# A nanobody against the aspartate carbamoyltransferase regulatory chain

The nanobody covered a surface of the Cuniculiplasma aspartate carbamoyltransferase regulatory chain made up of a helix, neighboring strands and their adjoining loops. Leucine, valine and phenylalanine side chains lay there among lysines, arginines and glutamates.

Target sequence: MSEEKVLKINKISDGIVIDHINPGAALEVLSVLKINGRDKLTVSVLMNVPSKKDGTKDIVKVENRKLAKKELDLISIVSPNATINVIEKFEIKEKFSVRIPREVRSIIKCSNQNCVTNSKEPVESSFKIEIEKNSEKFRCHYCERTMDIKEVRESLMK

Starting nanobody sequence: QVQLVESGGGLVQAGGSLRLSCAASGLLIEYRSMGWFRQAPGKEREFVAAISMDGNTDYADSVKGRFTISRDNSKNTQYLQMNSLKPEDTAVYYCAASRSDSLTDIDVYDYWGQGTQVTVSS

Structure prediction before any mutation:
């Protein structure tokens, strides 16, 4: 039985399908979305399934869920090649790839403990993302501390 | 295929009001930043108003307090309520869509409508 035949049989009515997640990253995606099984949402997770495009991939399907901008940004950091399929009335109403933005706010904690954004002041974190030699560099707006994507992902998982 | 269609333009006296609509198809405005830009004859297209995916709004200084952007996700339509109109508001108004939160930057808008004429007579 083909992978596509199984997916057609299990179509969702409304929700999102996060496809082309890097193999092994589905649990990180669920973590950053704060999906832990206590929210009474129907969630399907496929890990290490065959992909014509990427060899293997993970897939997350969440019924009756929408994604906020901050959640899309978090997915893009954890799995930058992921695609989002928005399903309404059993149809894909939009399909798009996530994209690491040029700037993020409030989702990354600065690694500099002395940064004003880590104090009790009401200052939200702000990072500019730059590509340097095919590598993402996250620069804090306030203290100029830089973090690579590995540091950012580790910070998001704590 | 993505399509943005503006409506609601026309001729109005100074001090009057108009409400512009932009109906979208082929994308969901709920997952986009949506904007309004305008172009007067002989001038470059300029930012007017935008609303981010999260509902944050931004306005050009020249329209603050007079214009209000809003959207209705169930109708996949955004709106621009224009009050206290001035002759300087005369322009073609364009609906635009972006996936970026850089709301005022014209270069981040991927999709554009054909425009609707607004003419404010003195």
């Amino acid at each position: 039985m083909s992978e596509e035949k199984v997916l057609k049989i299990n179509k969702i009515s409304d929700g999102i399908v996060i496809d082309h997640i890097n193999p092994g990253a589905a649990l990180e995606v669920l973590s950053v979305l704060k999906i832990n099984g206590r929210d009474k949402l129907t969630v399907s997770v496929l890990m290490n399934v065959p992909s014509k495009k990427d060899g293997t991939k993970d897939i997350v399907k969440v019924e009756n869920r929408k994604l906020a901008k901050k959640e899309l940004d978090l997915i893009s950091i954890v799995s930058p090649n992921a695609t989002i399929n928005v399903i309404e009335k059993f149809e894909i109403k939009e399909k798009f790839s996530v994209r690491i933005p040029r700037e993020v706010r409030s989702i990354i904690k600065c690694s500099n403990q002395n940064c004003v954004t880590n104090s009790k002041e009401p200052v939200e974190s702000s990072f500019k993302i730059e590509i340097e030699k095919n590598s993402e560099k996250f620069r804090c707006h306030y203290c100029e501390r830089t973090m690579d994507i590995k540091e950012v992902r580790e910070s998001l998982m704590k | 295929q993505v399509q943005l269609v503006e409506s609601g333009g026309g001729l109005v006296q100074a001090g009057g009001s108009l409400r512009l609509s932009c109906a979208a198809s082929g994308l969901l405005i709920e997952y986009r930043s949506m904007g309004w830009f305008r172009q007067a004859p002989g001038k470059e297209r300029e930012f007017v108003a935008a609303i981010s995916m999260d509902g944050n709004t931004d306005y050009a200084d020249s329209v603050k307090g007079r214009f209000t952007i809003s959207r209705d996700n169930s109708k996949n339509t955004q709106y621009l309520q224009m009050n206290s109109l001035k002759p300087e508001d005369t322009a073609v108004y364009y609906c635009a869509a972006s996936r970026s939160d850089s709301l005022t930057d014209i270069d981040v808008y991927d999709y554009w409508g054909q425009g609707t004429q607004v003419t404010v007579s003195s």

All complexes described here were modeled, and the binding outcomes drawn from them are predictions, not measurements. Residues are numbered sequentially along each chain, without an antibody numbering scheme.

In the starting design, CDR1 supplied much of the interface. Its Leu28 rested against target Val86, Lys93 and Glu94 and made a backbone hydrogen bond to Glu94. Binder Tyr31 lay against target Leu67, Val86 and Phe96 and hydrogen-bonded to the Leu67 backbone, while binder Glu30 and Arg32 formed salt bridges with target Lys66 and Glu94, respectively. In CDR2, Met53 contacted target Ala68, Lys69 and Leu72, and Asp54 leaned on the same lysine. In CDR3, binder Arg99 lay against target Phe96, close to the like charge of the target's own Arg99.

Each variant was made from the best design so far, called the parent, and compared with it. All mutations were in the binder.

## 1. Tyr31→Trp/Arg99→Tyr/Asp101→Asn

This variant was predicted to impair binding severely. It could not be placed reliably on the target, so its new contacts are unknown. Tryptophan is bulkier than Tyr31 and lacks its hydroxyl, which may have spoiled the fit against target Leu67, Val86 and Phe96. Binder Asp101 had only grazed target Lys69, but replacing binder Arg99, another partner of Phe96, could also have contributed.

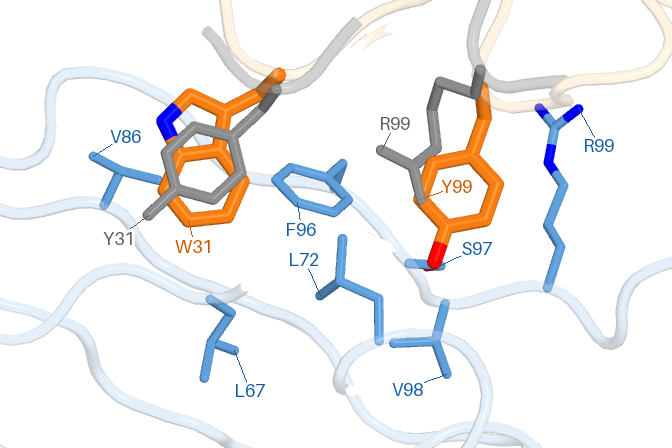
Tyr31→Trp and Arg99→Tyr, with old side chains in gray, new ones in orange and target residues, including Leu67, Val86 and Phe96, in blue. In every panel, a dashed line is a polar contact in that particular model; only those that persist from model to model count as bonds in the text.

## 2. Asp54→Glu/Ser100→Asp

Together, these mutations were expected to enhance affinity, and the variant became the parent. Glu54 kept the contact with target Lys69, carrying the same charge on a longer side chain. Ser100 had had no stable partner, whereas Asp100 brushed target Arg102, and the unchanged binder Asp105 gained a salt bridge to that arginine. A more acidic CDR3 plausibly suited this basic part of the target, although neither mutation was tested alone.

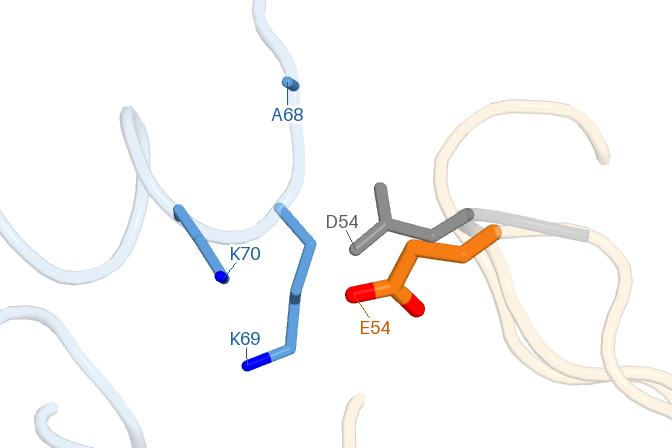
Asp54→Glu beside target Ala68, Lys69 and Lys70.

## 3. Leu27→Thr/Ser102→Glu/Asp105→Asn

This combination was predicted to boost binding and was carried forward. Leu27 had made only glancing contact with target Glu94, and the smaller, polar threonine hydrogen-bonded to it. Binder Glu102 lay along target Arg102 and formed a salt bridge where serine had hardly reached, while Asn105 gave up the bridge that Asp105 had made.

Binder Arg99 also took over from Arg32 as the salt-bridge partner of target Glu94, losing a hydrogen bond to the target Ser97 backbone and its unfavorable proximity to target Arg99. Either new contact, or this rearrangement, could account for the gain.

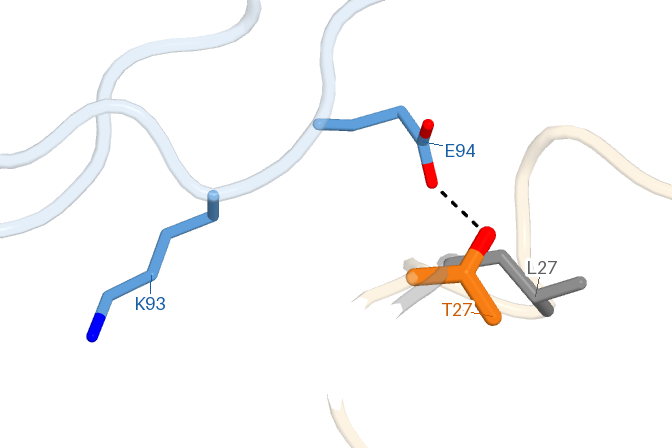
Leu27→Thr with target Lys93 and Glu94.

## 4. Leu28→Glu/Tyr31→Asn/Met53→Pro

These substitutions were expected to reduce affinity sharply, and no dependable binding geometry emerged. Glu28 put a charge where leucine had touched target Val86 and Glu94, and Asn31 removed the ring that had met target Leu67 and Phe96. Pro53 replaced a flexible side chain at the target helix and constrained the CDR2 backbone. The combined loss of nonpolar contact was a likely cause.

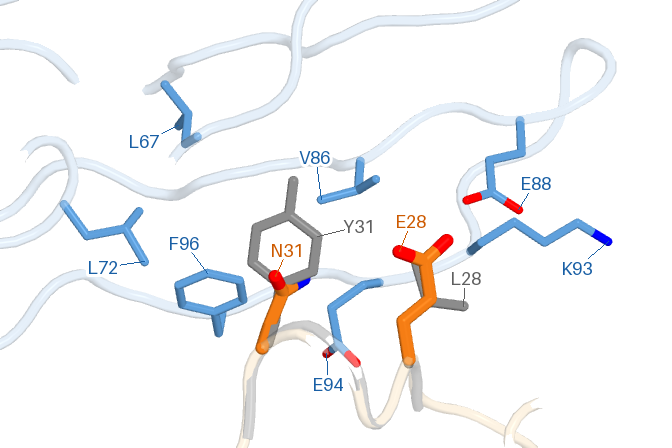
Tyr31→Asn and Leu28→Glu, laid onto the parent's pose, near target Leu67, Val86, Glu94 and Phe96.

## 5. Thr27→Leu/Glu54→Asp/Asp101→Ser

Two reversions and a new serine were predicted to diminish binding. Leu27 lost the hydrogen bond to target Glu94, and the shorter Asp54 scarcely reached target Lys69. In the parent, binder Asp101 had formed a salt bridge with that lysine, but serine found no lasting partner. Binder Arg32 again replaced Arg99 at target Glu94, and binder Arg99 returned to the target Ser97 backbone. The weaker hold on Lys69 and the missing threonine hydroxyl may both have mattered.

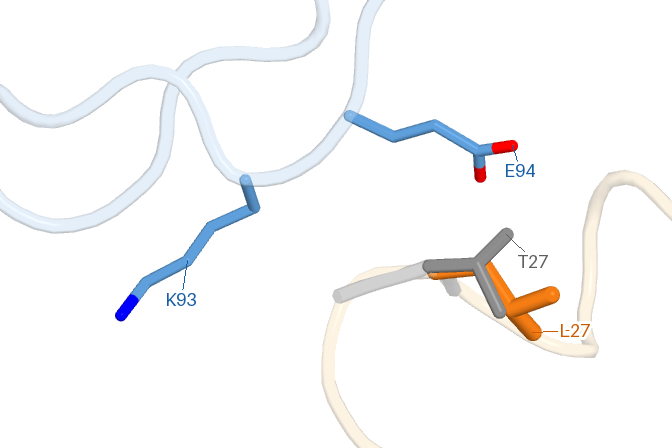
Thr27→Leu next to target Lys93 and Glu94.

## 6. Glu30→Asp/Tyr31→Lys

This pair was predicted to impair binding greatly, leaving the nanobody's position uncertain. Asp30 kept the charge that had paired with target Lys66 but shortened its reach. Lys31 exchanged an aromatic ring for a flexible, positive chain at the nonpolar patch of target Leu67, Val86 and Phe96, where burying a charge would probably be costly.

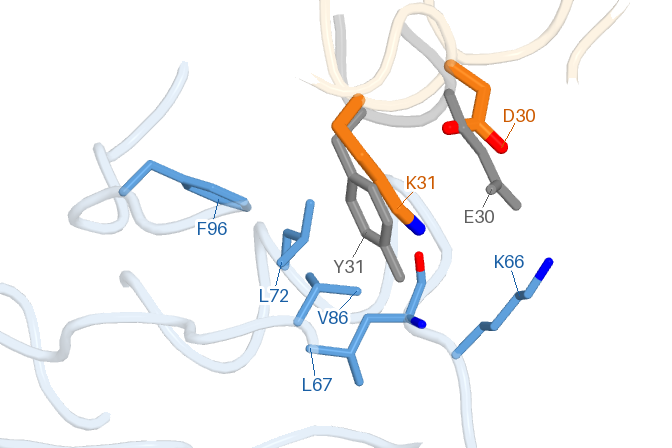
Tyr31→Lys and Glu30→Asp, superimposed on the parent's pose, with target Lys66, Leu67, Val86 and Phe96.

## 7. Arg99→Asn/Asp100→Leu

A large reduction in affinity was expected from these CDR3 mutations. Binder Arg99 had bridged to target Glu94 and covered Phe96, whereas asparagine did neither and merely skimmed target Arg99. Leu100 settled against that same arginine but gave up the parent's salt bridge from Asp100 to target Arg102. Binder Glu30 also lost its packing against target Lys66. The new leucine contact and a restored bridge from binder Arg32 to Glu94 apparently could not offset these losses.

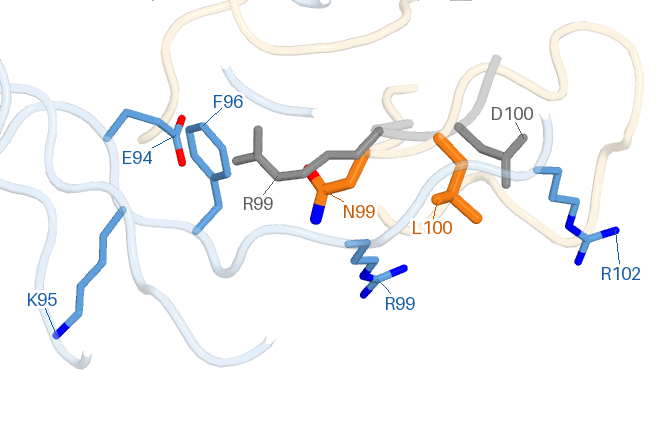
Arg99→Asn and Asp100→Leu among target Glu94, Phe96, Arg99 and Arg102.

## 8. Leu28→Arg/Tyr31→Trp/Asp101→Asn

The variant was predicted to diminish binding drastically and yielded no trustworthy complex. Binder Leu28 and Tyr31 had both touched target Val86, so a long charged chain and a larger ring may have disrupted the same patch. Asn101 retained roughly the shape of aspartate but lacked the charge for its salt bridge with target Lys69.

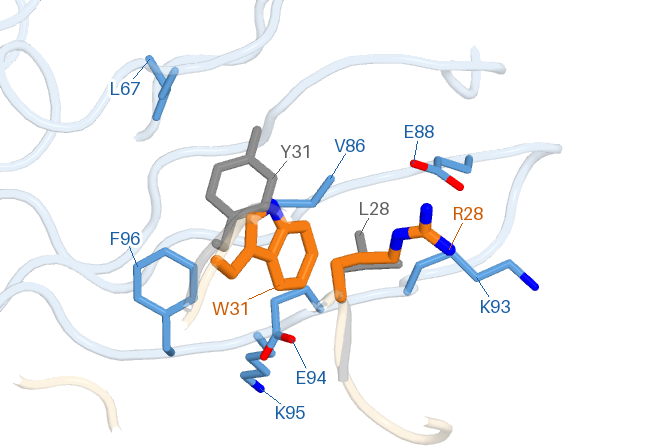
Tyr31→Trp and Leu28→Arg, placed on the parent's pose, beside target Leu67, Val86, Lys93, Glu94 and Phe96.

## 9. Leu28→Asp/Met53→Glu/Asp101→Tyr

These changes were expected to reduce affinity substantially, and the modeled placement was unreliable. Acids replaced the nonpolar side chains that had met target Val86 and Leu72, while Tyr101 removed an acid that had paired with target Lys69. Asp28 may also have been repelled by target Glu88 and Glu94. Despite the site's many basic residues, the value of negative charge seemed to depend on its location.

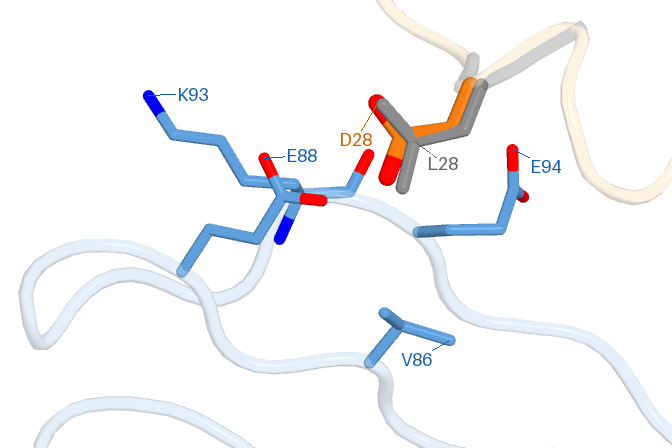
Leu28→Asp, overlaid on the parent's pose, with target Val86, Glu88, Lys93 and Glu94.

## 10. Glu30→Asp/Asp100→Ile

Binding was predicted to be heavily impaired, with no clear docking arrangement. Isoleucine could not reproduce the salt bridge from binder Asp100 to target Arg102, and the shorter Asp30 may have struggled to reach target Lys66. As in variant 7, a hydrophobic residue at position 100 accompanied a large predicted loss, but again it came with another mutation.

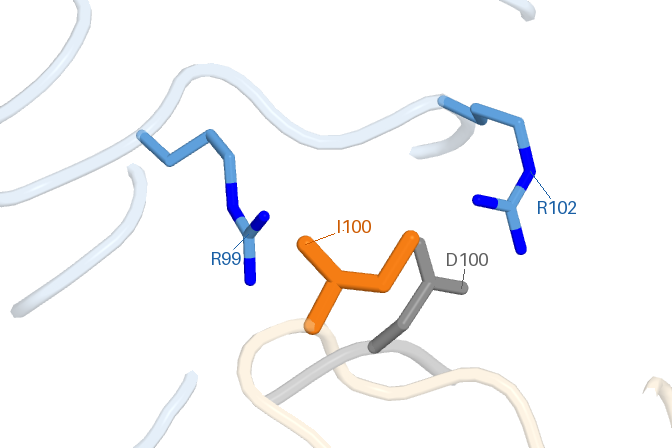
Asp100→Ile, set onto the parent's pose, near target Arg99 and Arg102.

## 11. Arg99→Leu/Glu102→His

This pair was expected to reduce affinity markedly. Leu99 still rested on target Phe96 but could not form a salt bridge with Glu94. His102 made only slight contact with target Arg102, where glutamate had provided both packing and charge pairing. Salt bridges appeared from binder Arg32 to target Glu94 and from binder Asp110 to target Arg99 without rescuing the variant. Covering Phe96 thus seemed insufficient when both charged side chains were removed.

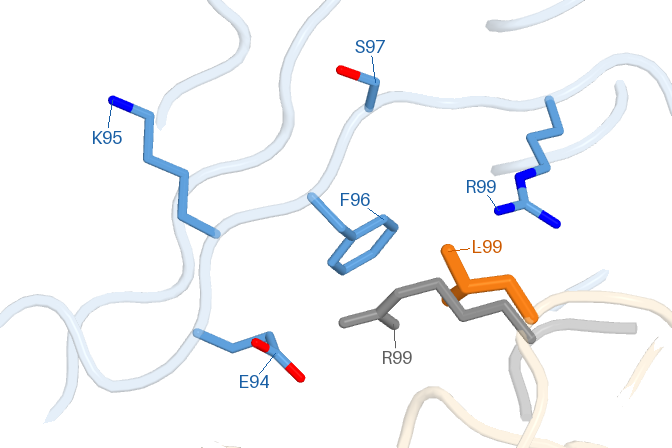
Arg99→Leu alongside target Glu94, Phe96, Ser97 and Arg99.

## 12. Tyr31→Arg/Met53→Tyr

These mutations were predicted to diminish binding strongly, and the new contacts could not be assigned with confidence. Like lysine earlier, Arg31 brought a positive charge to the position facing target Leu67, Val86 and Phe96. The rigid ring of Tyr53 may also have fitted less readily than methionine against target Ala68, Lys69 and Leu72.

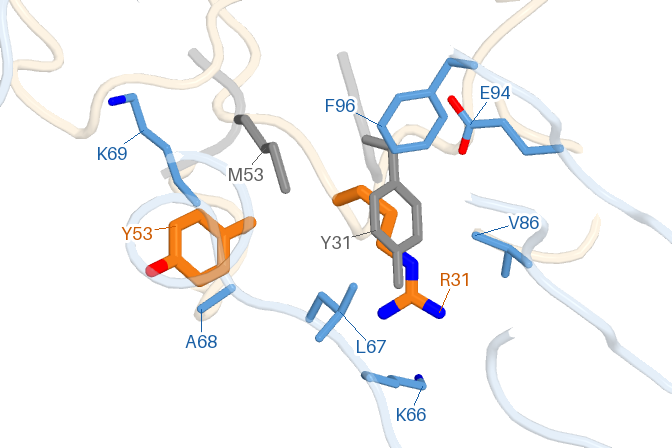
Tyr31→Arg and Met53→Tyr with target Leu67, Ala68, Lys69, Val86 and Phe96.

## 13. Glu30→Lys/Tyr31→Phe/Arg99→Tyr

A steep fall in affinity was expected for this variant, which lacked a convincing bound orientation. Lys30 reversed the charge facing target Lys66, and Tyr99 removed the charge paired with target Glu94. Phe31 preserved the ring but not the hydroxyl needed to bond to the target Leu67 backbone. With two charge changes alongside it, the importance of that hydroxyl remained unresolved.

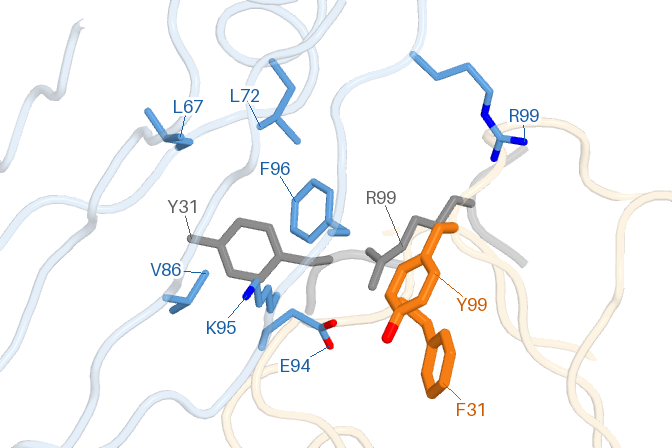
Arg99→Tyr and Tyr31→Phe, mapped onto the parent's pose, near target Leu67, Val86, Glu94 and Phe96.

## 14. Glu54→Arg/Asp101→Ser/Glu102→Leu

Replacing these three acids was predicted to impair binding profoundly, and the complex was poorly defined. Binder Glu54 and Asp101 had engaged target Lys69, and binder Glu102 had paired with target Arg102. Serine and leucine could not maintain the salt bridges, while Arg54 added positive charge near target Lys69 and Lys70. Lost charge complementarity was the simplest interpretation.

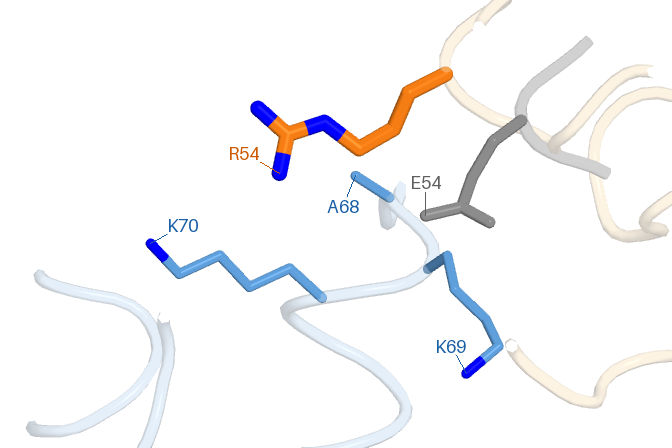
Glu54→Arg beside target Ala68, Lys69 and Lys70.

## 15. Glu30→Asp/Arg99→Tyr/Glu102→Tyr

The combination was expected to reduce affinity greatly and gave no credible binding mode. Tyrosines could in principle lie against target Phe96 and Arg102, but could not preserve the parent's salt bridges with target Glu94 and Arg102. Asp30 again shortened the partner of target Lys66. Every variant containing it fared badly, which cast suspicion on this conservative change without isolating its effect.

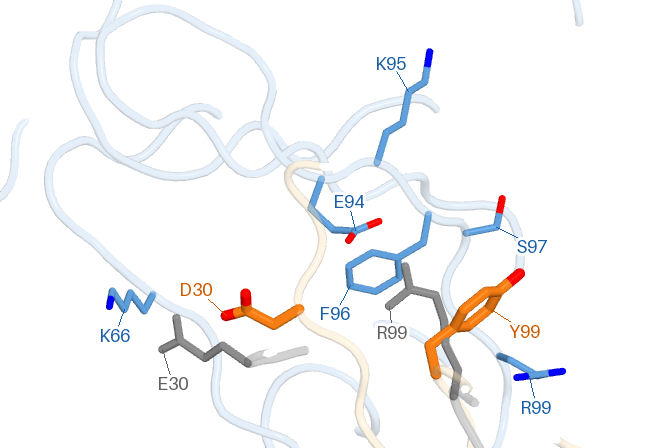
Arg99→Tyr and Glu30→Asp, laid over the parent's pose, with target Lys66, Glu94, Phe96 and Arg99.

## 16. Thr27→Ser/Tyr31→Asp

These CDR1 mutations were predicted to diminish binding severely, and the nanobody had no reliable placement. Serine retained a hydroxyl that might still have bonded to target Glu94. Asp31 was the likelier cause, since a short acid could hardly replace the tyrosine ring against target Leu67, Val86 and Phe96.

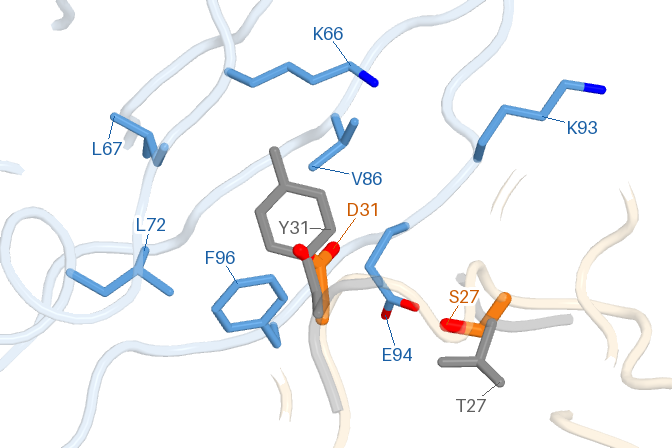
Tyr31→Asp and Thr27→Ser, superimposed on the parent's pose, among target Leu67, Val86, Glu94 and Phe96.

## 17. Ser52→Asp/Ser98→Thr/Ile106→Leu

This variant was predicted to improve binding, and its mutations were kept. None of the three positions touched the target consistently, either before or after. Elsewhere, binder Arg32 regained its salt bridge with target Glu94, binder Glu54 gained one with target Lys70, and binder Asp101 hydrogen-bonded to the target Arg102 backbone. Packing was lost between binder Glu30 and target Lys66 and between binder Met53 and target Ala68. The mutations may have adjusted the shapes of CDR2 and CDR3, but their own contacts did not explain the result.

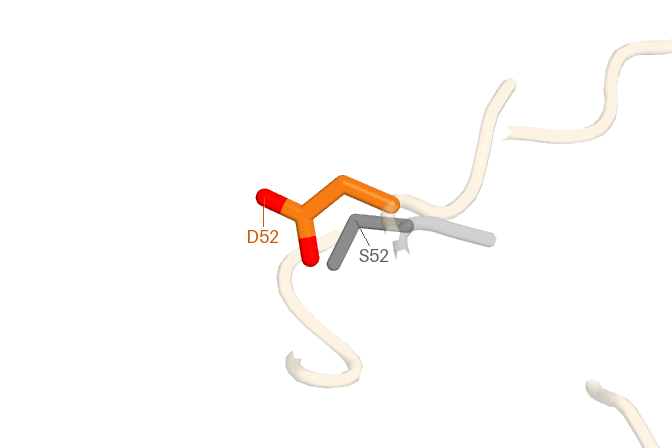
Ser52→Asp, with no target residue close enough to be drawn.

## The resulting design

Variant 17 was the best design overall, with a confidently modeled interface and predicted binding far better than that of the start. It combined the mutations of variants 2, 3 and 17: Leu27→Thr/Ser52→Asp/Asp54→Glu/Ser98→Thr/Ser100→Asp/Ser102→Glu/Asp105→Asn/Ile106→Leu.

Final nanobody sequence: QVQLVESGGGLVQAGGSLRLSCAASGTLIEYRSMGWFRQAPGKEREFVAAIDMEGNTDYADSVKGRFTISRDNSKNTQYLQMNSLKPEDTAVYYCAATRDDELTNLDVYDYWGQGTQVTVSS

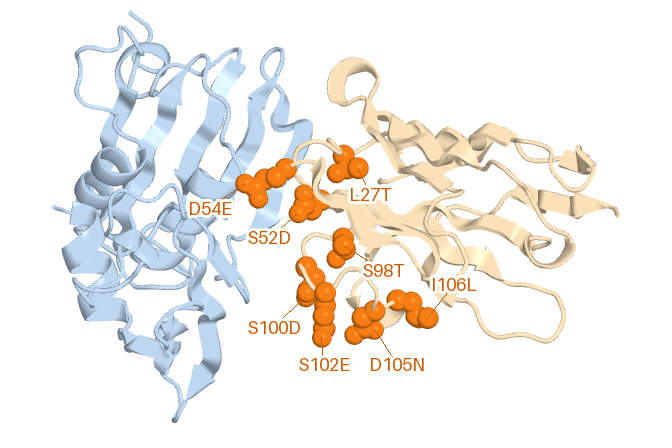
The whole final complex, with the target in pale blue, the binder in pale orange and side chains that differ from the start as orange spheres.

## What this target wants from a binder

The predictions favored keeping a nonpolar core: binder Leu28 against target Val86, Tyr31 against target Leu67, Val86 and Phe96, and Met53 against the helix at target Lys69 and Leu72. Binder Arg99 also covered Phe96. Every variant that altered one of these positions was predicted to bind far worse, although each carried more than one mutation.

Around that core, the models favored complementary polar groups. Binder Thr27 offered a hydroxyl and Arg32 a positive charge to target Glu94, while the long acids Glu30 and Glu54 paired with target Lys66 and Lys70, respectively. An acidic CDR3 suited the target's arginines: in the final design, binder Asp100, Asp101 and Glu102 all formed salt bridges with target Arg102, and Asp100 also reached target Arg99.

The predictions argued against charged residues at binder positions 28, 31 and 53, a shorter or positive side chain at 30 or 54, and replacing Arg99 or the acids at 100 to 102 with neutral residues.